Engineer: The target is urease subunit gamma, with this sequence: MTPTELDRLTIFTAAELARRRRARGWKLTHPEALAIICDEMHEAARGGAPYEEVVRVGQSILTADDVLDGVPELVATVKIECLFGDGMRILHVEGPIGPGRSGPTSKGERDEAR

The starting minibinder is: DSFIIELFRQAAENPEKFSENKVAAFYFLLEALRGEFSEKELKIAERGLKILAEKYADFYHRHFGQ

Co-folded model of the target and the binder:
């Protein structure tokens, strides 16, 4: 098995198990959140999305409601390797886990008409 | 027998094939599945995580270093 296949199978396997936990309504630990975010970004890059879109994908998967307390801070900046059409690139994703749906102090999500 | 145990074996035997975020993936896989592993499988899994965590010690310390 090539390194690329091994790397991707590892993340995919971890992400699938983490998604099953999320689907049960369980709040995710830091490693579970990381696995899901990494897998979604890997798939987007492989699917041809450009760098900026892959970053946006990583930021759209989970919110604070999905994870245990403190996890958004543990994954505040994520470094991840994704395979693009022109090779492997390292992405730095800021704040991939956004604020919860109805937090009165959450200012990161605004009512945008788009 | 599962391919999951083979992933852990590969982490121990060929740690250079894995990037640092796979430490977090392996940490979770071991936590989630330890109750399903035999004693022999658990030793394989613990060894794989240990070796990969040693390769990426700064990552491991920042994320799991208690």
């Amino acid at each position: 098995m090539t390194p690329t296949e091994l790397d991707r199978l590892t993340i995919f396997t971890a992400a699938e198990l983490a998604r099953r936990r999320r689907a049960r309504g369980w709040k995710l630990t830091h490693p579970e959140a990381l696995a899901i975010i990494c897998d979604e970004m890997h798939e987007a890059a492989r699917g041809g999305a450009p760098y900026e879109e892959v970053v946006r994908v990583g930021q759209s998967i989970l919110t604070a409601d999905d994870v245990l307390d403190g996890v958004p801070e543990l994954v505040a900046t994520v470094k991840i390797e994704c395979l693009f059409g022109d090779g492997m690139r390292i992405l730095h994703v800021e704040g991939p886990i956004g604020p919860g749906r109805s937090g009165p102090t959450s200012k990161g999500e605004r009512d945008e008409a788009r | 027998d599962s391919f999951i145990i083979e992933l852990f074996r590969q982490a121990a035997e060929n740690p250079e094939k894995f990037s640092e975020n796979k430490v977090a993936a392996f940490y979770f896989l071991l936590e989630a599945l330890r109750g399903e592993f035999s004693e022999k499988e658990l030793k394989i899994a613990e060894r794989g995580l240990k070796i990969l965590a040693e390769k990426y010690a700064d990552f491991y310390h920042r994320h799991f270093g208690q």

Analyst: Every gain, loss or unchanged result here is a computed estimate, as is every structure; none is measured.

Engineer: The first mutant changes binder Ile4 to Tyr, Lys17 to Leu and Ala24 to Leu. How does it fare?

Analyst: It ranks lower than the starting design, which remains the incumbent. The mutations sit in helix 1, a loop and helix 2, respectively. Neither design can be placed reliably on the target, so contacts cannot explain the difference.

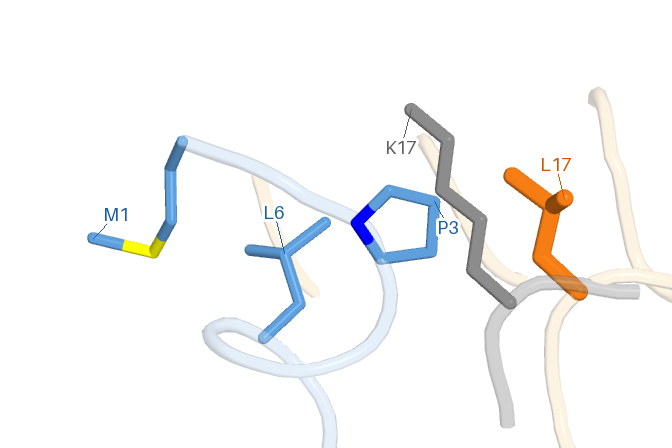
Binder Lys17 to Leu with target Met1, Pro3 and Leu6, showing the old side chain in gray, the new one in orange and target residues in blue. These views use one predicted model apiece and draw its polar contacts as dashes; only those that persist from model to model count as bonds in the text.

Engineer: What about His63 to Phe, in the binder's helix 4?

Analyst: Predicted affinity is far higher, and this mutant becomes the incumbent. The binder now takes a well-defined position, with Phe63 resting against target His30, Pro31, Leu34 and Val75 and its backbone hydrogen-bonding to His30. That patch is largely nonpolar, so it probably suits a hydrophobic phenyl ring better than histidine's polar one.

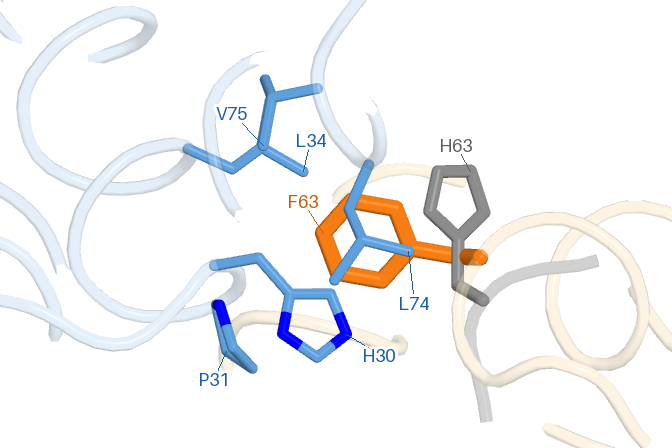
Binder His63 to Phe with target His30, Pro31, Leu34, Leu74 and Val75.

Engineer: Next come Leu7 to Phe, Leu29 to Ala and Leu33 to Glu.

Analyst: That mutant ranks far lower, and its placement becomes uncertain. In the incumbent, helix 1's Leu7 grazes the target around Thr10, while in helix 2 Leu29 lies against target Thr13 and Ala14, and Leu33 against target Leu17. Shrinking one leucine and putting a charge in place of another could undo this hydrophobic packing, but the mutations' effects cannot be separated.

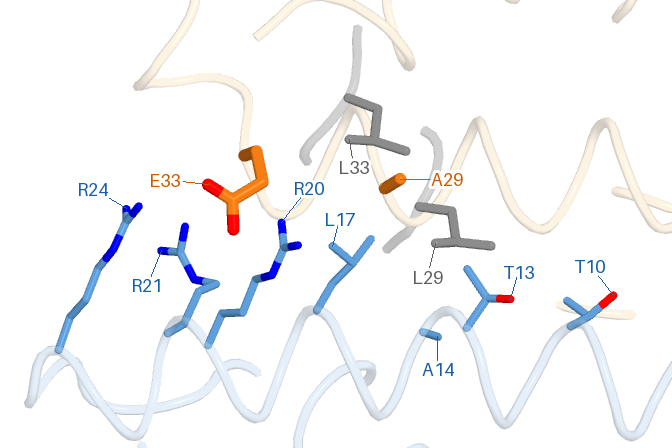
Binder Leu29 to Ala and Leu33 to Glu with target Thr13, Ala14, Leu17 and their neighbors.

Engineer: And Ala32 to Trp alone, in helix 2?

Analyst: Predicted affinity is far lower. The binder's alanine only brushes target Leu17 and Arg21, and with tryptophan no dependable binding arrangement emerges. Light contact need not mean spare room: the large indole ring may simply not fit.

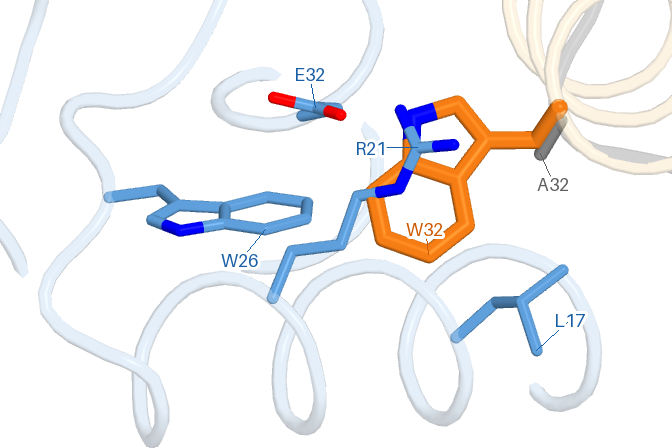
Binder Ala32 to Trp, overlaid on the earlier design's pose, with target Leu17, Arg21, Trp26 and Glu32.

Engineer: What happens with Lys17 to Val, Phe18 to Lys and Ala25 to Lys?

Analyst: The mutant ranks far lower and has no clear position on the target. The incumbent's loop residues Lys17 and Phe18 both meet target Leu6, with Lys17 also reaching Pro3. Binder Ala25, in helix 2, sits lightly against target Thr10, Ile11 and Ala14. The new lysines may bring charge where nonpolar surface is preferred, though no single mutation can be blamed.

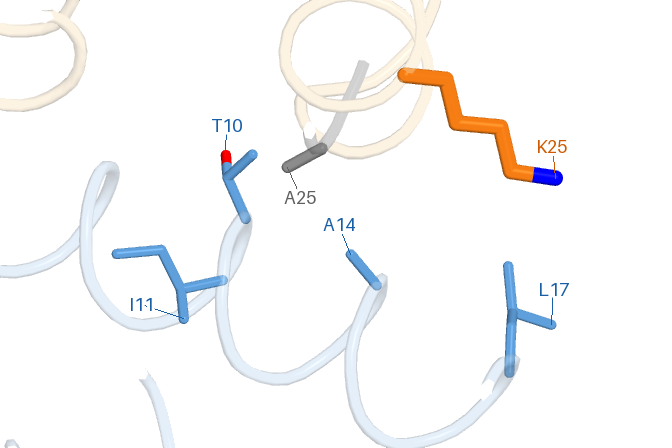
Binder Ala25 to Lys with target Thr10, Ile11, Ala14 and Leu17.

Engineer: How about Phe18 to Leu, Asn21 to Gln and Phe26 to Gln?

Analyst: Together they give far lower predicted affinity and an unsettled complex. Before the change, binder Phe18 leans on target Leu6, binder Phe26 leans on target Thr10, and binder Asn21 hydrogen-bonds to the backbone of target Lys79. Removing the rings could cost packing, and glutamine's extra carbon could misplace the hydrogen-bonding amide.

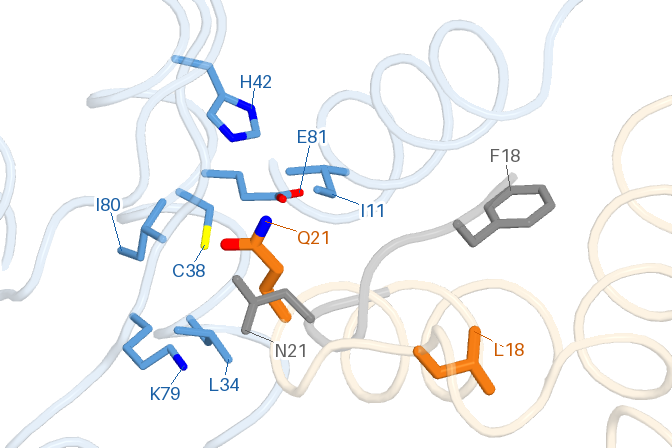
Binder Asn21 to Gln and Phe18 to Leu with target residues including Ile11, Cys38 and Lys79.

Engineer: Now Arg9 to Lys, Tyr27 to His and Glu39 to Asp.

Analyst: Predicted affinity is about the same, so the incumbent stays. Binder positions 9 and 39, in helices 1 and 3, make no lasting target contact before or after. In helix 2, Tyr27 skims target Pro31, and histidine gives up that touch at no apparent cost.

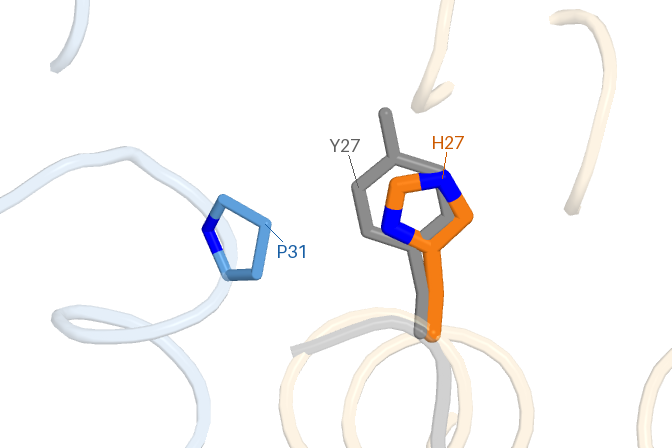
Binder Tyr27 to His with target Pro31.

Engineer: What does Glu20 to Gln do, at the start of helix 2?

Analyst: It ranks far lower. Binder Glu20 has only a glancing contact with target Lys79, yet the glutamine mutant cannot be placed with confidence. Neutralizing the acid may remove an attraction to the positive lysine, but so faint a contact does not explain the size of the drop.

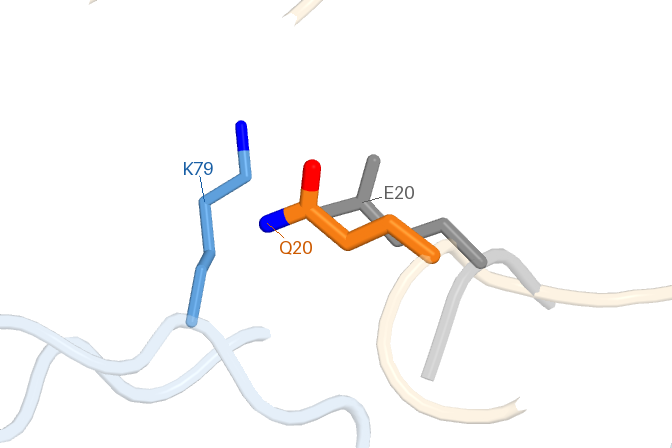
Binder Glu20 to Gln with target Lys79.

Engineer: And Glu20 to Phe, Phe26 to His and Phe63 to Tyr?

Analyst: Predicted affinity is far lower, with no reliable binding geometry. The binder loses its acid near target Lys79, presents a more polar ring at the position that met target Thr10, and adds a hydroxyl to the ring that lay by target Leu34 and Val75. Any of these could contribute, so this is no verdict on tyrosine alone.

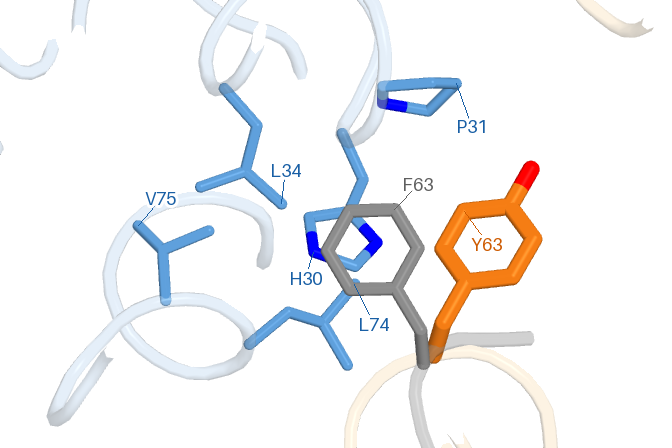
Binder Phe63 to Tyr with target His30, Pro31, Leu34, Leu74 and Val75.

Engineer: How does Phe18 to Tyr fare by itself?

Analyst: This mutant ranks far lower. Phe18 in the binder's loop rests on target Leu6, and adding just a hydroxyl leaves the binder's position in doubt. That group may be crowded, or shielded from water without a hydrogen-bond partner.

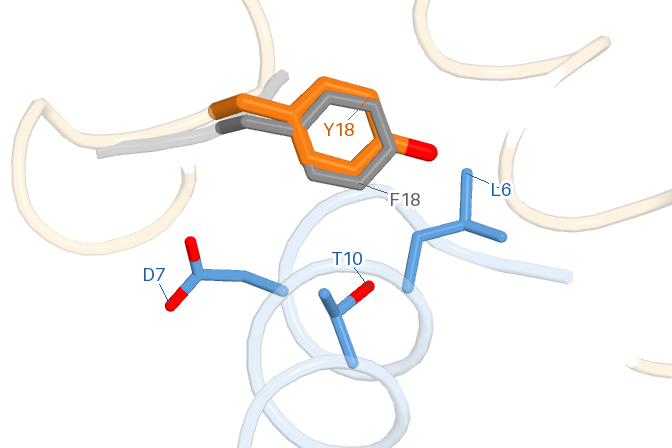
Binder Phe18 to Tyr, overlaid on the earlier design's pose, with target Leu6, Asp7 and Thr10.

Engineer: Next are Arg9 to Lys, Lys22 to Ser and Tyr27 to His.

Analyst: Predicted affinity is far higher, and all three mutations pass into the new incumbent. In helix 2, Lys22 lay against target Asp7, Thr10 and Ile11, forming a salt bridge with Asp7. Ser22 instead hydrogen-bonds to both the side chain and the backbone of that aspartate. Binder Leu7 and Ala25 now settle against target Thr10, and binder Phe28 against target Pro31, while binder Leu33 leaves target Leu17.

The binder's Lys9 and His27 make no persistent contact, and they changed little when combined with Glu39 to Asp, so serine is the likely cause. Its short side chain may allow a closer fit that outweighs the lost salt bridge.

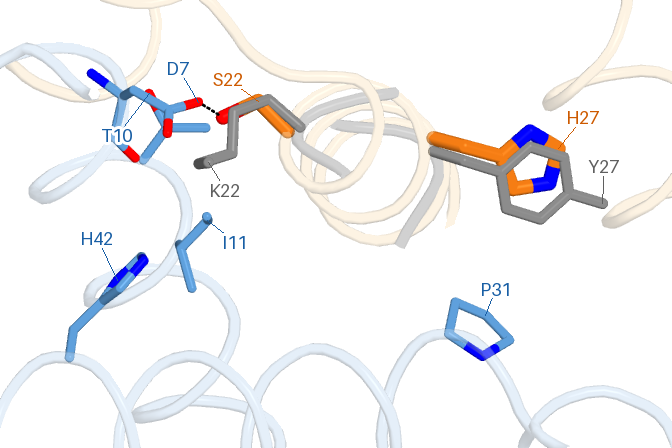
Binder Lys22 to Ser and Tyr27 to His with target Asp7, Thr10, Ile11 and Pro31.

Engineer: On that background, what about Phe63 to Leu?

Analyst: It ranks about level, and the incumbent keeps Phe63. Leucine retains the backbone hydrogen bond and packing with target His30, while trading target Pro31, Leu34 and Val75 for Leu74. This patch seems able to accept a hydrophobic side chain without an aromatic ring.

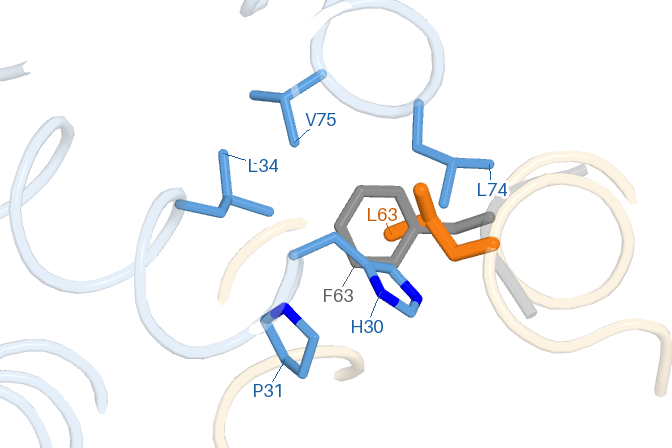
Binder Phe63 to Leu with target His30, Pro31, Leu34, Leu74 and Val75.

Engineer: And Lys17 to Tyr, Ala25 to Pro and Phe63 to Ile?

Analyst: Here predicted affinity is far lower. Binder residue 17 exchanges its backbone hydrogen bond and packing with target Thr4 for contact with Leu6, and residue 25 moves from target Thr10 to Ala35. Ile63 keeps only the packing against target His30. Binder Ala24 replaces Phe28 against target Pro31, and binder Ser22 loses its bond to the target's Asp7 backbone. Proline may distort helix 2, though the other mutations could matter too.

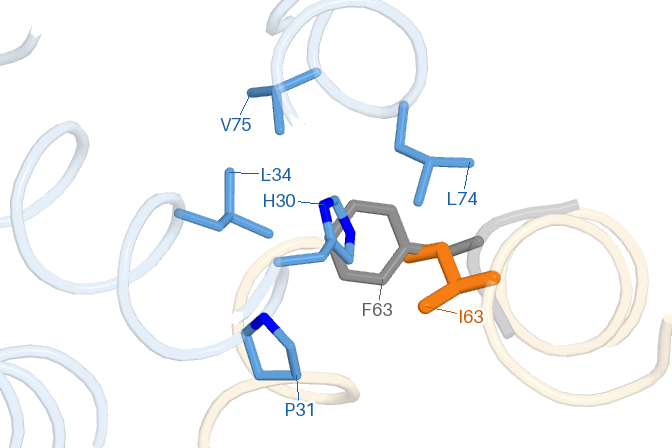
Binder Phe63 to Ile with target His30, Pro31, Leu34, Leu74 and Val75.

Engineer: What comes of Phe59 to Asp, in helix 4?

Analyst: The mutant ranks lower. Binder Phe59 just reaches target Leu34, whereas aspartate holds no stable contact. Binder Ser22 loses its hydrogen bond to the target's Asp7 backbone, Phe63 its bond to target His30, and Phe28 its packing with target Pro31. Binder Ala24 and Leu33 pick up target Pro31 and Leu17, respectively. Such scattered changes suggest that Phe59 helps position the binder despite its slight direct contact.

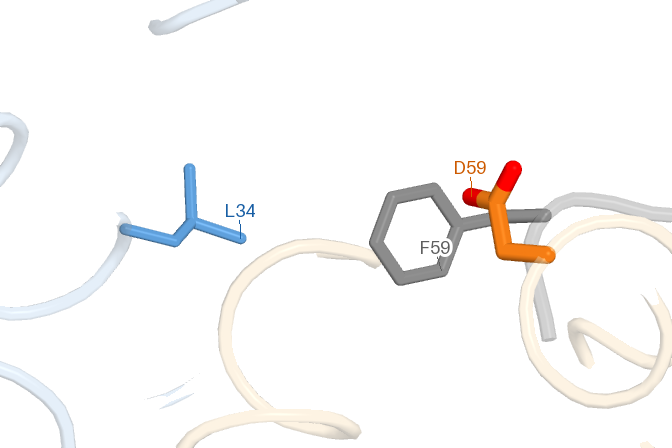
Binder Phe59 to Asp with target Leu34.

Engineer: Now Ser19 to His, Ala24 to Trp and Phe26 to Tyr.

Analyst: Far lower predicted affinity results, and the complex is no longer well defined. The incumbent's loop residue Ser19 hydrogen-bonds to target Asp7 through both its backbone and its side chain. Binder Ala24 brushes target Pro31 and Leu34, and binder Phe26 meets target Thr10. Every replacement is larger, so crowding is plausible, but its source is unresolved.

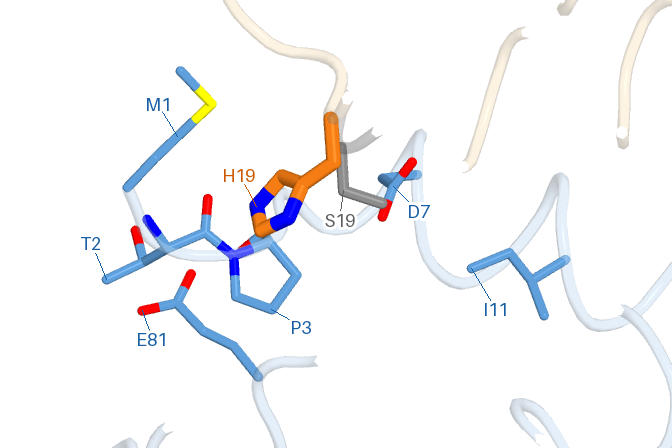
Binder Ser19 to His with target residues including Pro3, Asp7 and Ile11.

Engineer: How about Phe64 to Leu, in helix 4?

Analyst: It ranks far lower. Binder Phe64 lies against target His30 and Pro31, but leucine keeps no consistent contact. Neighboring Phe63 also loses target Leu34 and Val75, and binder Ser22 loses its bond to the target's Asp7 backbone. The ring's reach and flat face appear necessary here, although the same mutation is tolerated one position earlier.

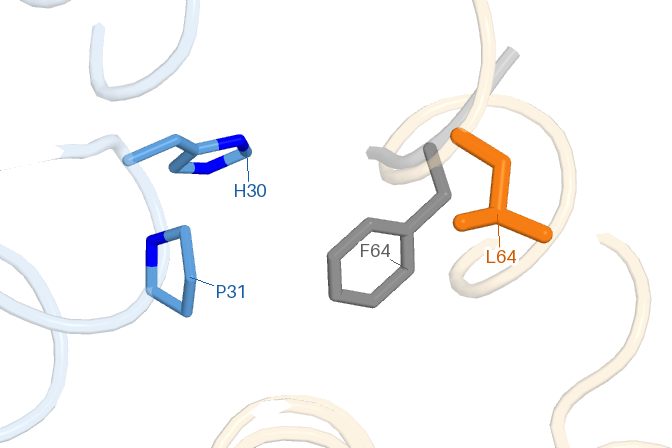
Binder Phe64 to Leu with target His30 and Pro31.

Engineer: What does Asn21 to Trp do in helix 2?

Analyst: Predicted affinity is far lower. The asparagine touches target Cys38 and hydrogen-bonds to the target's Lys79 backbone, while tryptophan lies against target Lys79 and Ile80 without that bond. Binder Leu33 regains target Leu17, but binder Ser22 releases the target's Asp7 backbone. The new packing seems a poor substitute for well-placed hydrogen bonds.

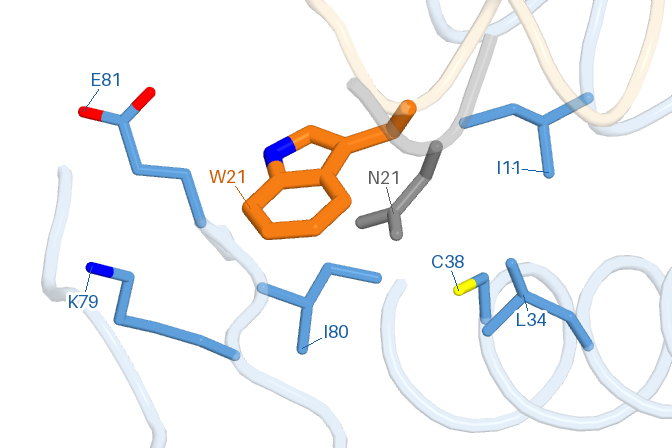
Binder Asn21 to Trp with target residues including Cys38, Lys79 and Ile80.

Engineer: And Gln10 to Glu, in helix 1?

Analyst: Predicted affinity is essentially unchanged, and the mutation is not kept. Both side chains rest against target Leu6, although binder Leu7 loses its packing with target Thr10. Their similar shapes probably matter more here than their different charges.

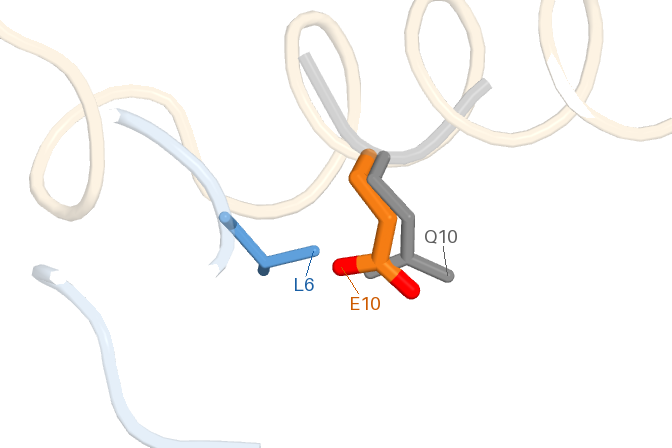
Binder Gln10 to Glu with target Leu6.

Engineer: What about Ala25 to His, in helix 2?

Analyst: That mutant ranks lower. Alanine sits against target Thr10, whereas histidine reaches target Ile11, Ala14, Leu34 and Ala35. Binder Asn21 and Leu33 also gain target Leu34 and Leu17, respectively. However, binder Leu7 leaves target Thr10, Phe28 leaves target Pro31, and Ser22 loses its bond to the target's Asp7 backbone. The larger side chain appears to make its contacts by displacing a better fit.

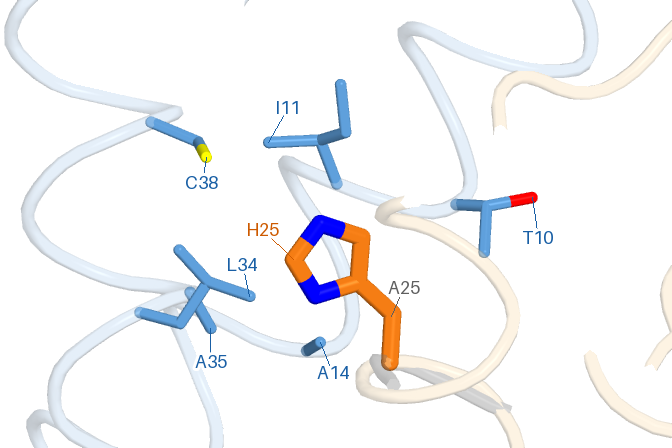
Binder Ala25 to His with target Thr10, Ile11, Ala14, Leu34 and Ala35.

Engineer: Which design is best overall?

Analyst: The incumbent carrying Arg9 to Lys, Lys22 to Ser, Tyr27 to His and His63 to Phe. It ranks far higher than the start and has a confidently predicted interface. Its sequence is: DSFIIELFKQAAENPEKFSENSVAAFHFLLEALRGEFSEKELKIAERGLKILAEKYADFYHRFFGQ

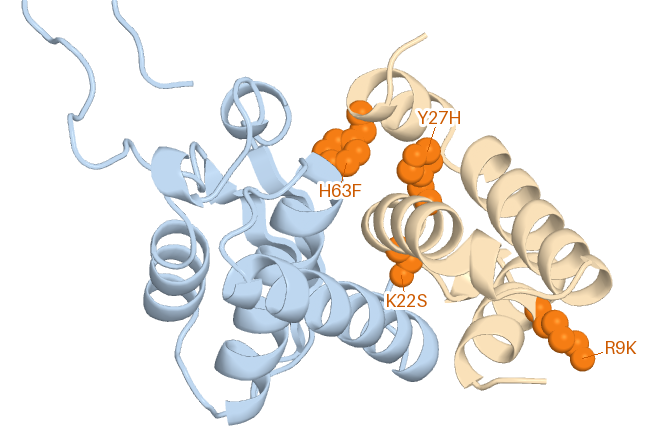
The whole final complex, with the target in pale blue, the binder in pale orange and side chains that differ from the start as orange spheres.

Engineer: What does this target want from a binder?

Analyst: The predictions favor hydrophobic side chains from helix 4 against the target patch around His30 and Pro31: Phe or Leu at binder position 63, and Phe at 64, supported by Phe59. They also favor short polar side chains where the loop meets helix 2, with binder Ser19 and Ser22 hydrogen-bonding to target Asp7, and binder Asn21 to the target's Lys79 backbone.

Along the target helix from Leu6 to Arg21, the modelled packing comes mostly from nonpolar binder residues: Phe3, Ile4, Leu7, Phe18, Ala25, Phe26, Phe28 and Leu29. Of these, only Phe18 and Ala25 are mutated alone, so the needs of the others are less certain.

On the binder, the predictions argue against bulky rings at 21, 25 and 32, a hydroxyl on Phe18, neutralizing Glu20, aspartate at 59 and leucine at 64. They favor a close fit with serine at 22 over lysine's salt bridge, and extra packing is best avoided if it costs the hydrogen bond to the target's Asp7 backbone.